# Mutational analysis of a minibinder against a Weissella DUF6176 family protein

The target was a DUF6176 family protein from Weissella, or possibly one domain of it.

Target sequence: MHTELTKFYIRPGKEARVHDWMSFLSEHLSEVSLTLPAEHIFIESVFYEEQAEKPCLYWFTVETNGGRDVEKSPDWIDKEHIAYWNECIDNSREPINLTALMTCFAPRVKENMSTQPNLKHSVHIND

Starting binder sequence: DLRFVVDSSSALLIAETSNGHKVWGLLAIYPPDPDVDPYAGLFIQKNLLIVDIYAVDKKTGETEEARFVFKKPKKDN

Computed backbone of the complex, before any changes:
């Protein structure tokens, strides 16, 4: 089990498309949530800081090893998601992986993640 | 057990950073819990980013939270 927070910069001029992207995800949030078990993700949150000096997304996940790559997903929603990603994310800038300093789980939050069915069948740690 | 819920209507979350900038966000959680309202917050500080996940019981208003603290690399300061 691990947490990731990654900062991605937005391609200049794509700010409105990021709004379309986030609206798409919001409109289909129940479908998005159904993709999480295959990816071994318990929590996924995306934050868009539009008013920053350089507009950016912060991508937060709580997950385990052995999840399916989203690029290999057969789900239509993941395919649309990747199309938005390729349009909006500035790949000329290296993503910034932030270093985790502290993680505090409420006991019930941690227990809920450990009962996710896909964890029992996943390859862990020994990638 | 406490679980986070993904509402079928919309789960757009709006949070403010500690410097007063507005941050627009989404939250997706599995497995869902119909008795809980989930929320997320992002707090951007000089050298830290903090993600808080809240679980609010719909019936009692009791709140549980998880906090995740991250350090910015030097080139992001």
């Amino acid at each position: 089990m691990h947490t990731e927070l990654t900062k991605f910069y937005i391609r200049p001029g794509k700010e409105a498309r990021v709004h379309d992207w986030m609206s798409f995800l919001s409109e289909h949030l129940s479908e998005v949530s159904l993709t999480l078990p295959a990816e071994h993700i318990f929590i996924e949150s995306v934050f868009y800081e539009e008013q920053a000096e350089k507009p950016c997304l912060y991508w937060f996940t709580v997950e385990t090893n052995g999840g399916r790559d989203v690029e290999k997903s057969p789900d239509w929603i993941d395919k649309e998601h990747i199309a938005y990603w390729n349009e909006c994310i500035d790949n000329s800038r290296e993503p910034i992986n932030l270093t985790a300093l502290m993680t505090c789980f409420a006991p019930r939050v941690k227990e809920n993640m450990s009962t996710q069915p896909n964890l029992k069948h996943s390859v862990h740690i020994n990638d | 057990d406490l679980r986070f819920v993904v509402d079928s209507s919309s789960a757009l979350l709006i949070a403010e950073t500690s410097n007063g900038h507005k941050v627009w966000g989404l939250l997706a959680i599995y497995p869902p819990d119909p008795d809980v309202d989930p929320y997320a917050g992002l707090f951007i500080q000089k050298n830290l980013l903090i993600v808080d996940i809240y679980a609010v019981d719909k019936k009692t208003g009791e709140t549980e939270e998880a906090r995740f603290v991250f350090k910015k690399p030097k080139k992001d300061n």

All structures and effects on binding were computed, and none was measured experimentally.

## 1. Mutant E65S/R67H/F70E

As for E65S, R67H and F70E, the binder was predicted to end up binding far worse than the starting design, and could not be placed reliably. In binder strand 5, Glu65 and Arg67 had made backbone hydrogen bonds, while Phe70 had lain against target Leu5, Phe60 and Leu98. A carboxylate in that hydrophobic pocket was the likeliest cause.

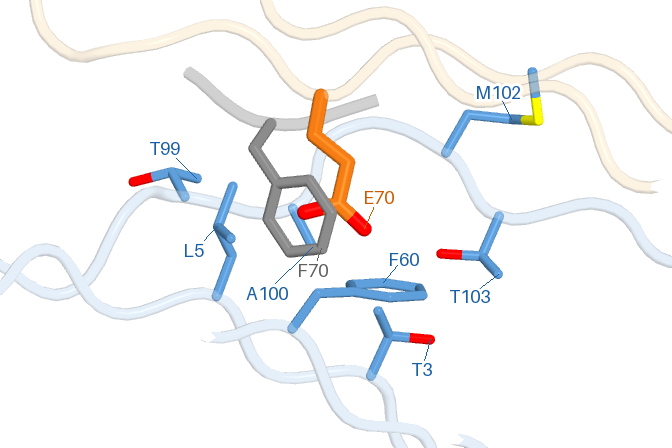
F70E near target Leu5, Phe60 and Ala100, with the old side chain gray, the new one orange and target residues blue. Dashes in these pictures mark polar contacts in a single prediction; some don't hold up in repeat predictions, and the text doesn't count them.

## 2. Mutant L42K/F70I

The L42K/F70I mutant's predicted affinity decreased sharply, and its binding mode was uncertain. Binder Leu42, in strand 3, had contacted target Phe47 and Tyr58. Lysine probably suited these rings poorly, and isoleucine may have underfilled the pocket around binder position 70.

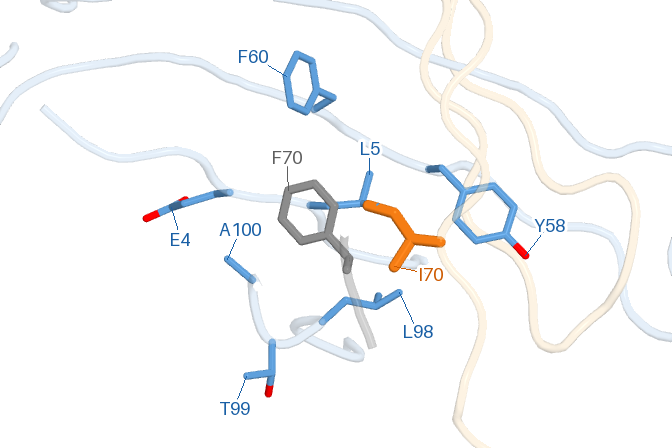
F70I, overlaid on the earlier pose, with target Leu5, Phe60 and Leu98.

## 3. Mutant V23A/I53L/D76S

Computationally, the binder carrying V23A, I53L and D76S bound comparably to the current lead, still the starting design, and was not kept. Binder Leu53 preserved contact with target Ile43 and Phe60. The loop mutations gave up packing on target Phe47 and Glu49 and a hydrogen bond to target Tyr9, perhaps offset by new contacts in a shifted pose.

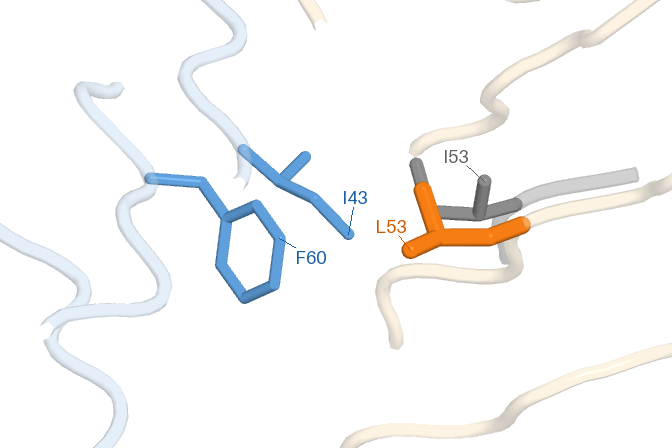
I53L with target Ile43 and Phe60.

## 4. Mutant L27K/I44N/F70N

With L27K, I44N and F70N, predicted binding came out far weaker than for the current lead, and no dependable complex emerged. Binder Leu27 had only grazed the target, and Ile44 had rested on target Glu49. Exchanging the binder's Phe70 ring for a small amide plausibly cost the most packing.

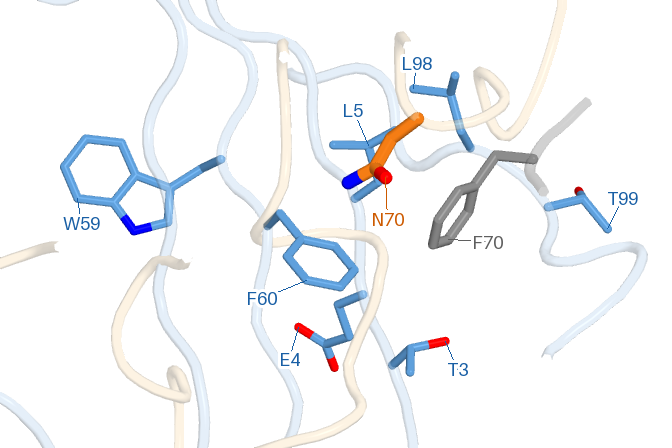
F70N, overlaid on the earlier pose, with target Leu5, Phe60 and Leu98.

## 5. Mutant L12R/L26F/F70Y

According to the structural model, L12R, L26F and F70Y increased binding, and this mutant became the current lead. Binder Tyr70 retained the ring's packing and added a hydrogen bond to target Thr3. In strand 2, binder Phe26 left target Met22 and reached Leu29 and Val32, while binder Arg12 remained peripheral. Either aromatic mutation could have contributed.

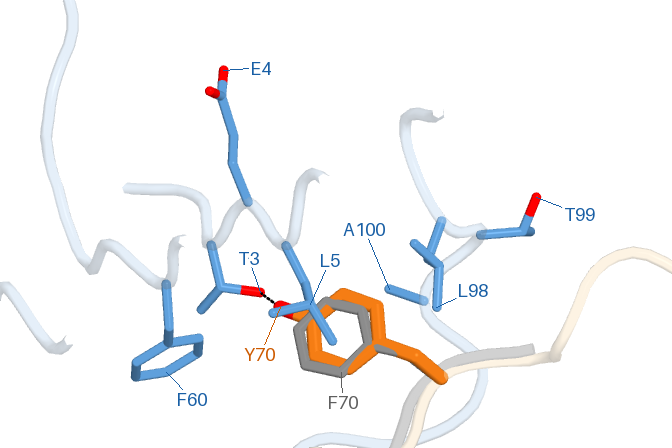
F70Y with target Thr3, Leu5, Phe60 and Leu98.

## 6. Mutant K22L/E64R/Y70W

For the binder carrying K22L, E64R and Y70W, modeled association was strongly disfavored relative to the current lead, with no trustworthy pose. Binder Lys22 had bonded to target Gln51 through its backbone. Tryptophan may have been too bulky for the tyrosine's pocket, and binder Arg64 may have repelled nearby target Arg108.

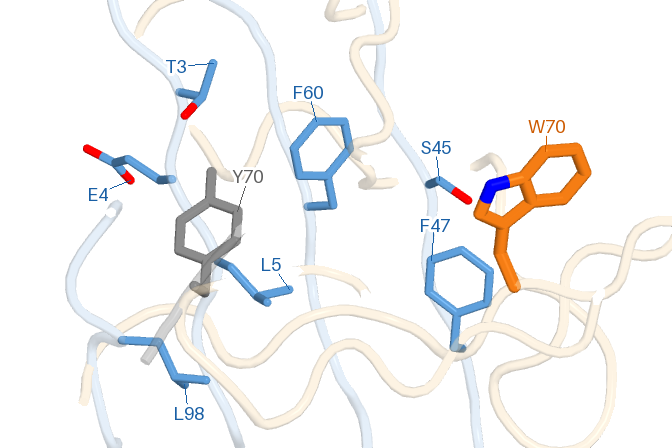
Y70W, overlaid on the earlier pose, with target Thr3, Leu5 and Phe60.

## 7. Mutant V23F/R67S/Y70F

As for V23F, R67S and Y70F, the binder was expected to bind about as well as before, so the current lead stayed. The pose shifted, and binder Phe23 met target Glu49 instead of Phe47. Binder Ser67 lost packing on target Met102, and binder Phe70 lacked the bond to target Thr3, suggesting that the hydroxyl was dispensable here.

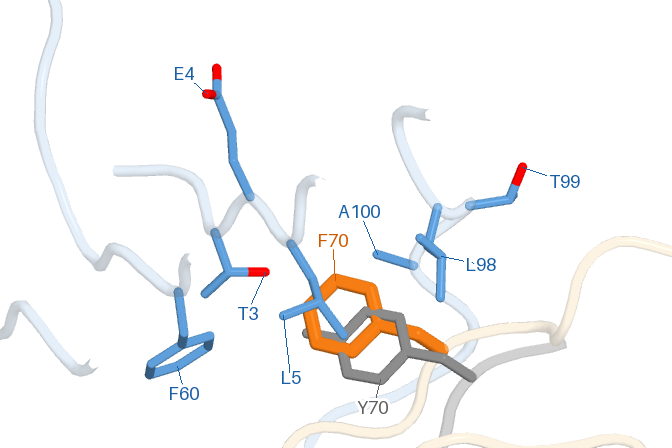
Y70F with target Thr3, Leu5 and Phe60.

## 8. Mutant G25Y/L27E/P31K

The G25Y/L27E/P31K mutant's computed affinity decreased greatly, leaving its placement unresolved. None of the replaced residues had made firm contact, so lost contacts did not explain this. Added bulk at binder Gly25, or a negative charge near target Glu44, might have disturbed the pairing of binder strand 2.

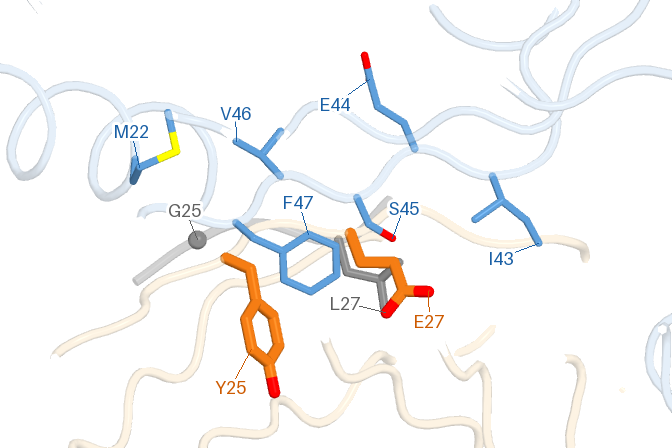
L27E and G25Y with target Met22, Glu44 and Val46.

## 9. Mutant P32H/A66W/R67F

Computationally, the binder carrying P32H, A66W and R67F bound comparably to the current lead and was set aside. Despite a shifted pose, binder Trp66 still lay on target Phe105, and binder Phe67 kept its backbone bond to target Cys104 while losing Met102. Binder His32 made no lasting contact. Larger rings brought no evident benefit.

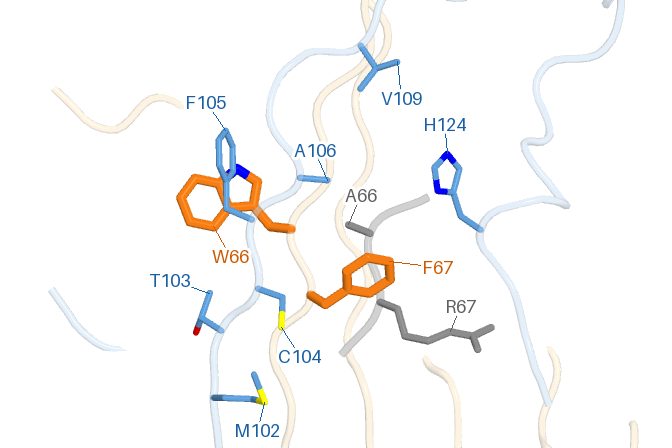
R67F and A66W with target Met102, Cys104 and Phe105.

## 10. Mutant H21N/W24E

With H21N and W24E, predicted binding came out stronger than for the current lead, and both were carried forward. Binder loop residue Asn21 added a hydrogen bond to target Glu49. Binder Glu24 formed one to target His19 and kept its backbone pairing with target Tyr48. Polar side chains apparently matched this polar patch well.

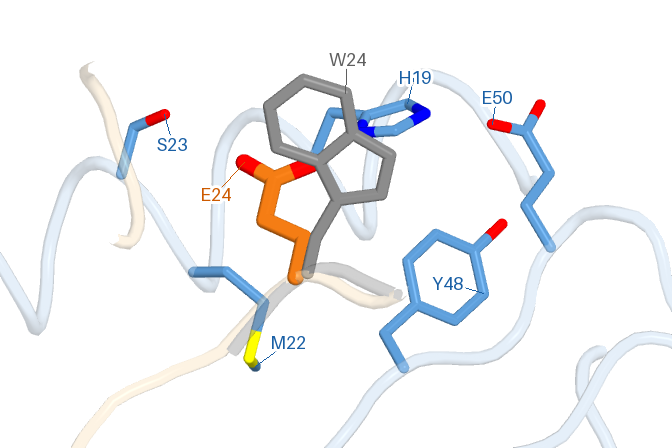
W24E with target His19, Met22 and Tyr48.

## 11. Mutant L27Y/A55V/V69I

According to the structural model, L27Y, A55V and V69I greatly decreased binding. Binder Tyr27 settled against target Ser45, while binder Phe26 lost its backbone bond to that serine, suggesting a distorted strand 2. Binder Ile69 retained its contacts with target Leu101 and Met102, and binder Val55 had no stable partner.

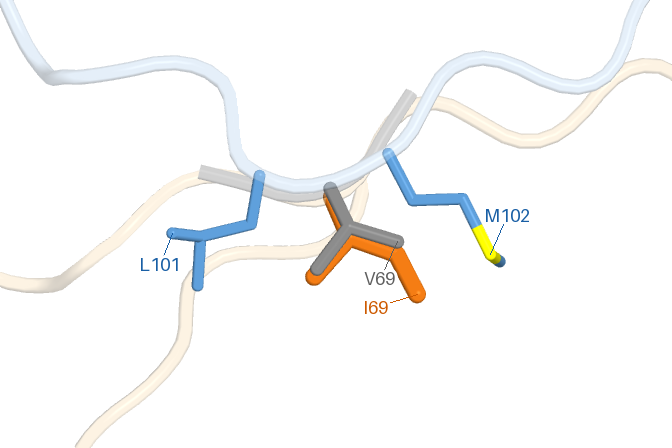
V69I with target Leu101 and Met102.

## 12. Mutant L13I/E65I/A66S

For the binder carrying L13I, E65I and A66S, predicted association was favored over the current lead, which it replaced. Binder Ser66 stayed against target Phe105 and hydrogen-bonded to the backbone of target Ala106, whose bond to binder residue 65 was lost. Binder Ile13 still contacted target Phe47. The serine bond may have helped, as may isoleucine's preference for strands.

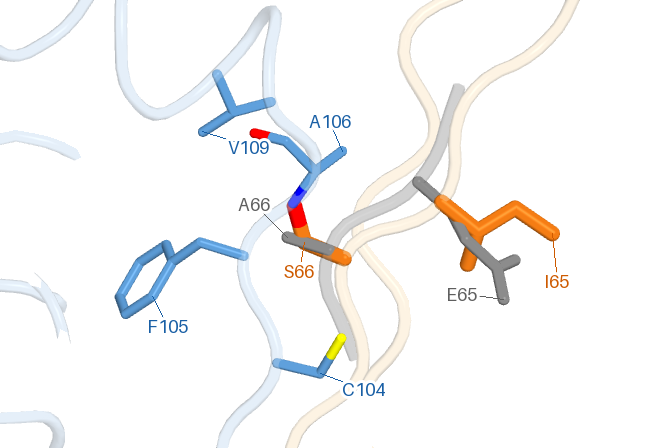
A66S and E65I with target Phe105 and Ala106.

## 13. Mutant P32K/L42P/V51I

As for P32K, L42P and V51I, the modeled binder ended up binding far worse. Binder Ile51 kept its hydrophobic partners and Lys32 only brushed the target, but binder Pro42 and Ile44 both lost target Tyr58. Proline lacks a backbone amide hydrogen and probably disrupted strand 3.

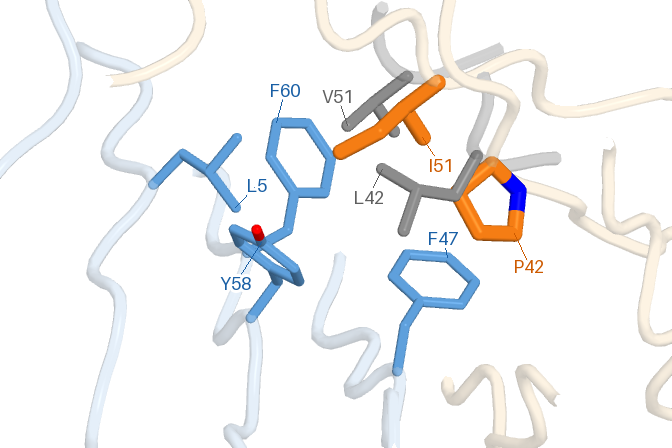
V51I and L42P with target Leu5, Phe47, Tyr58 and Phe60.

## 14. Mutant L49I/I53M/N77A

The L49I/I53M/N77A mutant's predicted affinity was maintained, and the current lead was retained. In strand 4, binder Ile49 still touched target Leu5, Tyr58 and Leu98, whereas binder Met53 kept target Ile43 but lost Phe60. The binder's terminal bond to target Lys54 also disappeared. These losses seemed tolerable with the strand still hydrophobic.

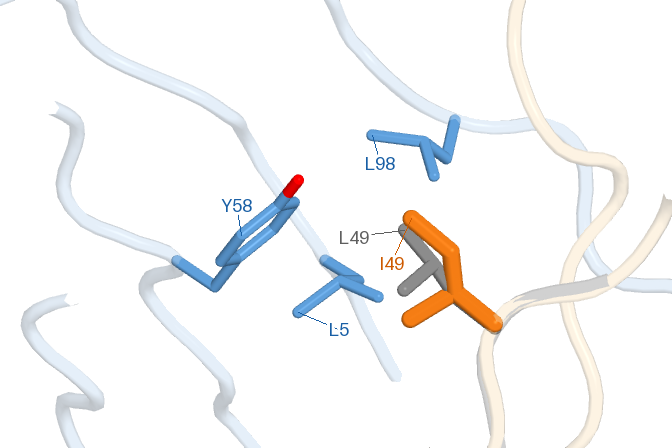
L49I with target Leu5, Tyr58 and Leu98.

## 15. Mutant A28E/I44F/R67D

Computationally, the binder carrying A28E, I44F and R67D bound unfavorably compared with the current lead. Binder Glu28 gained a hydrogen bond to target Ser33 but placed its charge beside target Leu29 and Leu36. Binder Phe44 reached target Glu49, and binder Asp67 lost target Met102. Stripping water from the glutamate may have outweighed the added contacts.

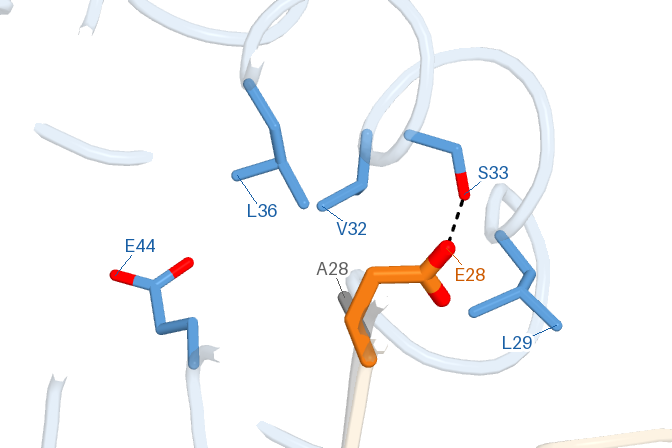
A28E with target Leu29, Ser33 and Leu36.

## 16. Mutant A40I/L42P

With A40I and L42P, computed binding came out weaker than for the current lead. Binder Ile40 lost alanine's contact with target Phe47, and binder Pro42 again failed to reach target Tyr58. This supported the view that proline suited strand 3 poorly, although it was never tested alone.

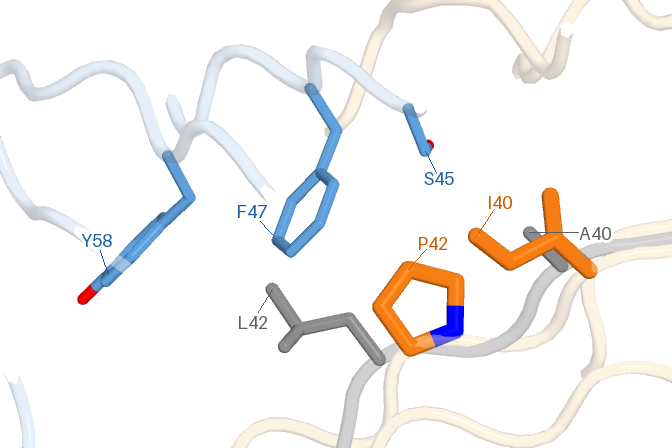
L42P and A40I with target Ser45, Phe47 and Tyr58.

## 17. Mutant I29V/Y30N

According to the structural model, I29V and Y30N left binding essentially unaffected, and neither was adopted. Binder Val29 lost target Ile43. Binder Asn30 still contacted target Leu36 and Pro37 and added a hydrogen bond to the backbone of target Ile41, possibly compensating.

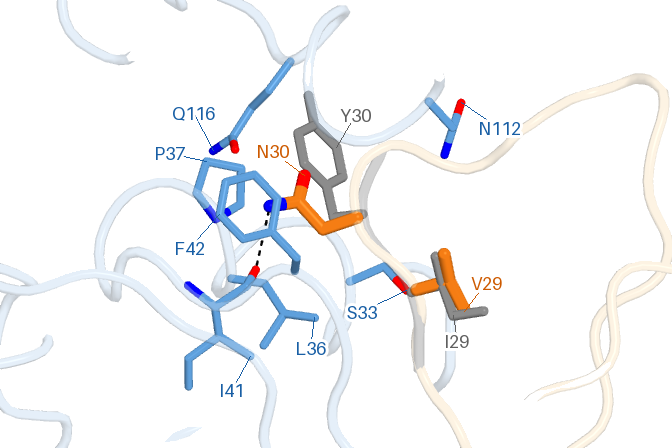
Y30N and I29V with target Leu36, Pro37, Ile41 and Phe42.

## 18. Mutant D35L/L49E/D76K

For the binder carrying D35L, L49E and D76K, predicted association was strongly disfavored relative to the current lead. The pose moved, and binder Glu49 lost the hydrophobic patch of target Leu5, Tyr58 and Leu98. D76K removed a salt bridge to target Lys7. Both losses probably mattered more than the change at peripheral binder Asp35.

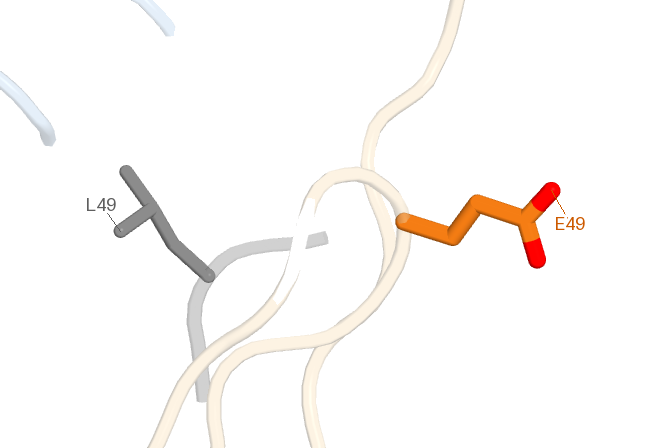
L49E, with the old binder overlaid on the new pose and no target residue near enough to draw.

## 19. Mutant F26V/Y30N/P31N

As for F26V, Y30N and P31N, the binder was predicted to bind about as well as before, and the current lead stood. Binder Val26 contacted target Met22 and Leu25, while binder Asn30 hydrogen-bonded to target Ile41 and Gln116. All three positions kept their backbone bonds, which may explain the tolerance.

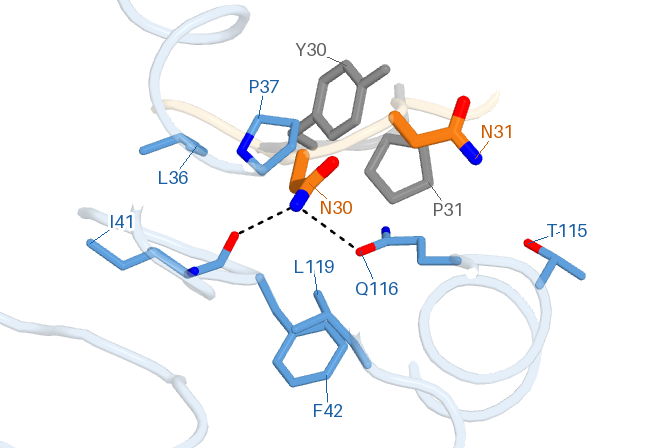
Y30N and P31N with target Leu36, Ile41 and Gln116.

## Final design and target preferences

The best design was mutant 12, which carried L12R, L13I, H21N, W24E, L26F, E65I, A66S and F70Y. It was predicted to bind far better than the start, through a confidently modeled interface.

Final binder sequence: DLRFVVDSSSARIIAETSNGNKVEGFLAIYPPDPDVDPYAGLFIQKNLLIVDIYAVDKKTGETEISRFVYKKPKKDN

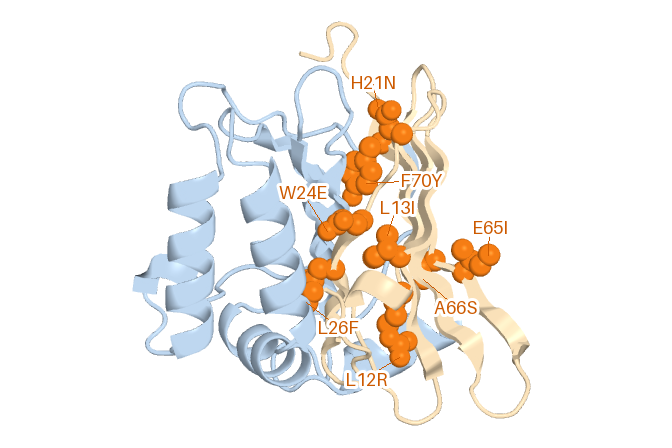
The final complex, with the target pale blue, the binder pale orange and side chains that differ from the start as orange spheres.

The predictions favored a binder that paired strand 2 with target Phe42 to Tyr48 and strand 5 with target Thr99 to Cys104. Binder Leu42, Leu49, Val51, Ile53, Phe68 and Tyr70 covered the hydrophobic surface around target Leu5, Phe47, Tyr58 and Phe60. Binder position 70 did best with tyrosine or phenylalanine, while 26, 49 and 53 accepted other hydrophobic residues. At the margins, the favored design used polar side chains: binder Asn21, Glu24, Ser66 and Asp76 met target Glu49, His19, the Ala106 backbone and Lys7, respectively.

The predictions argued against charge at binder positions 28, 42 and 49, proline at 42, and nonaromatic residues or tryptophan at 70. Every mutant that replaced binder Leu27 also fared far worse. Because mutations always came in groups, these preferences for individual positions remained inferences.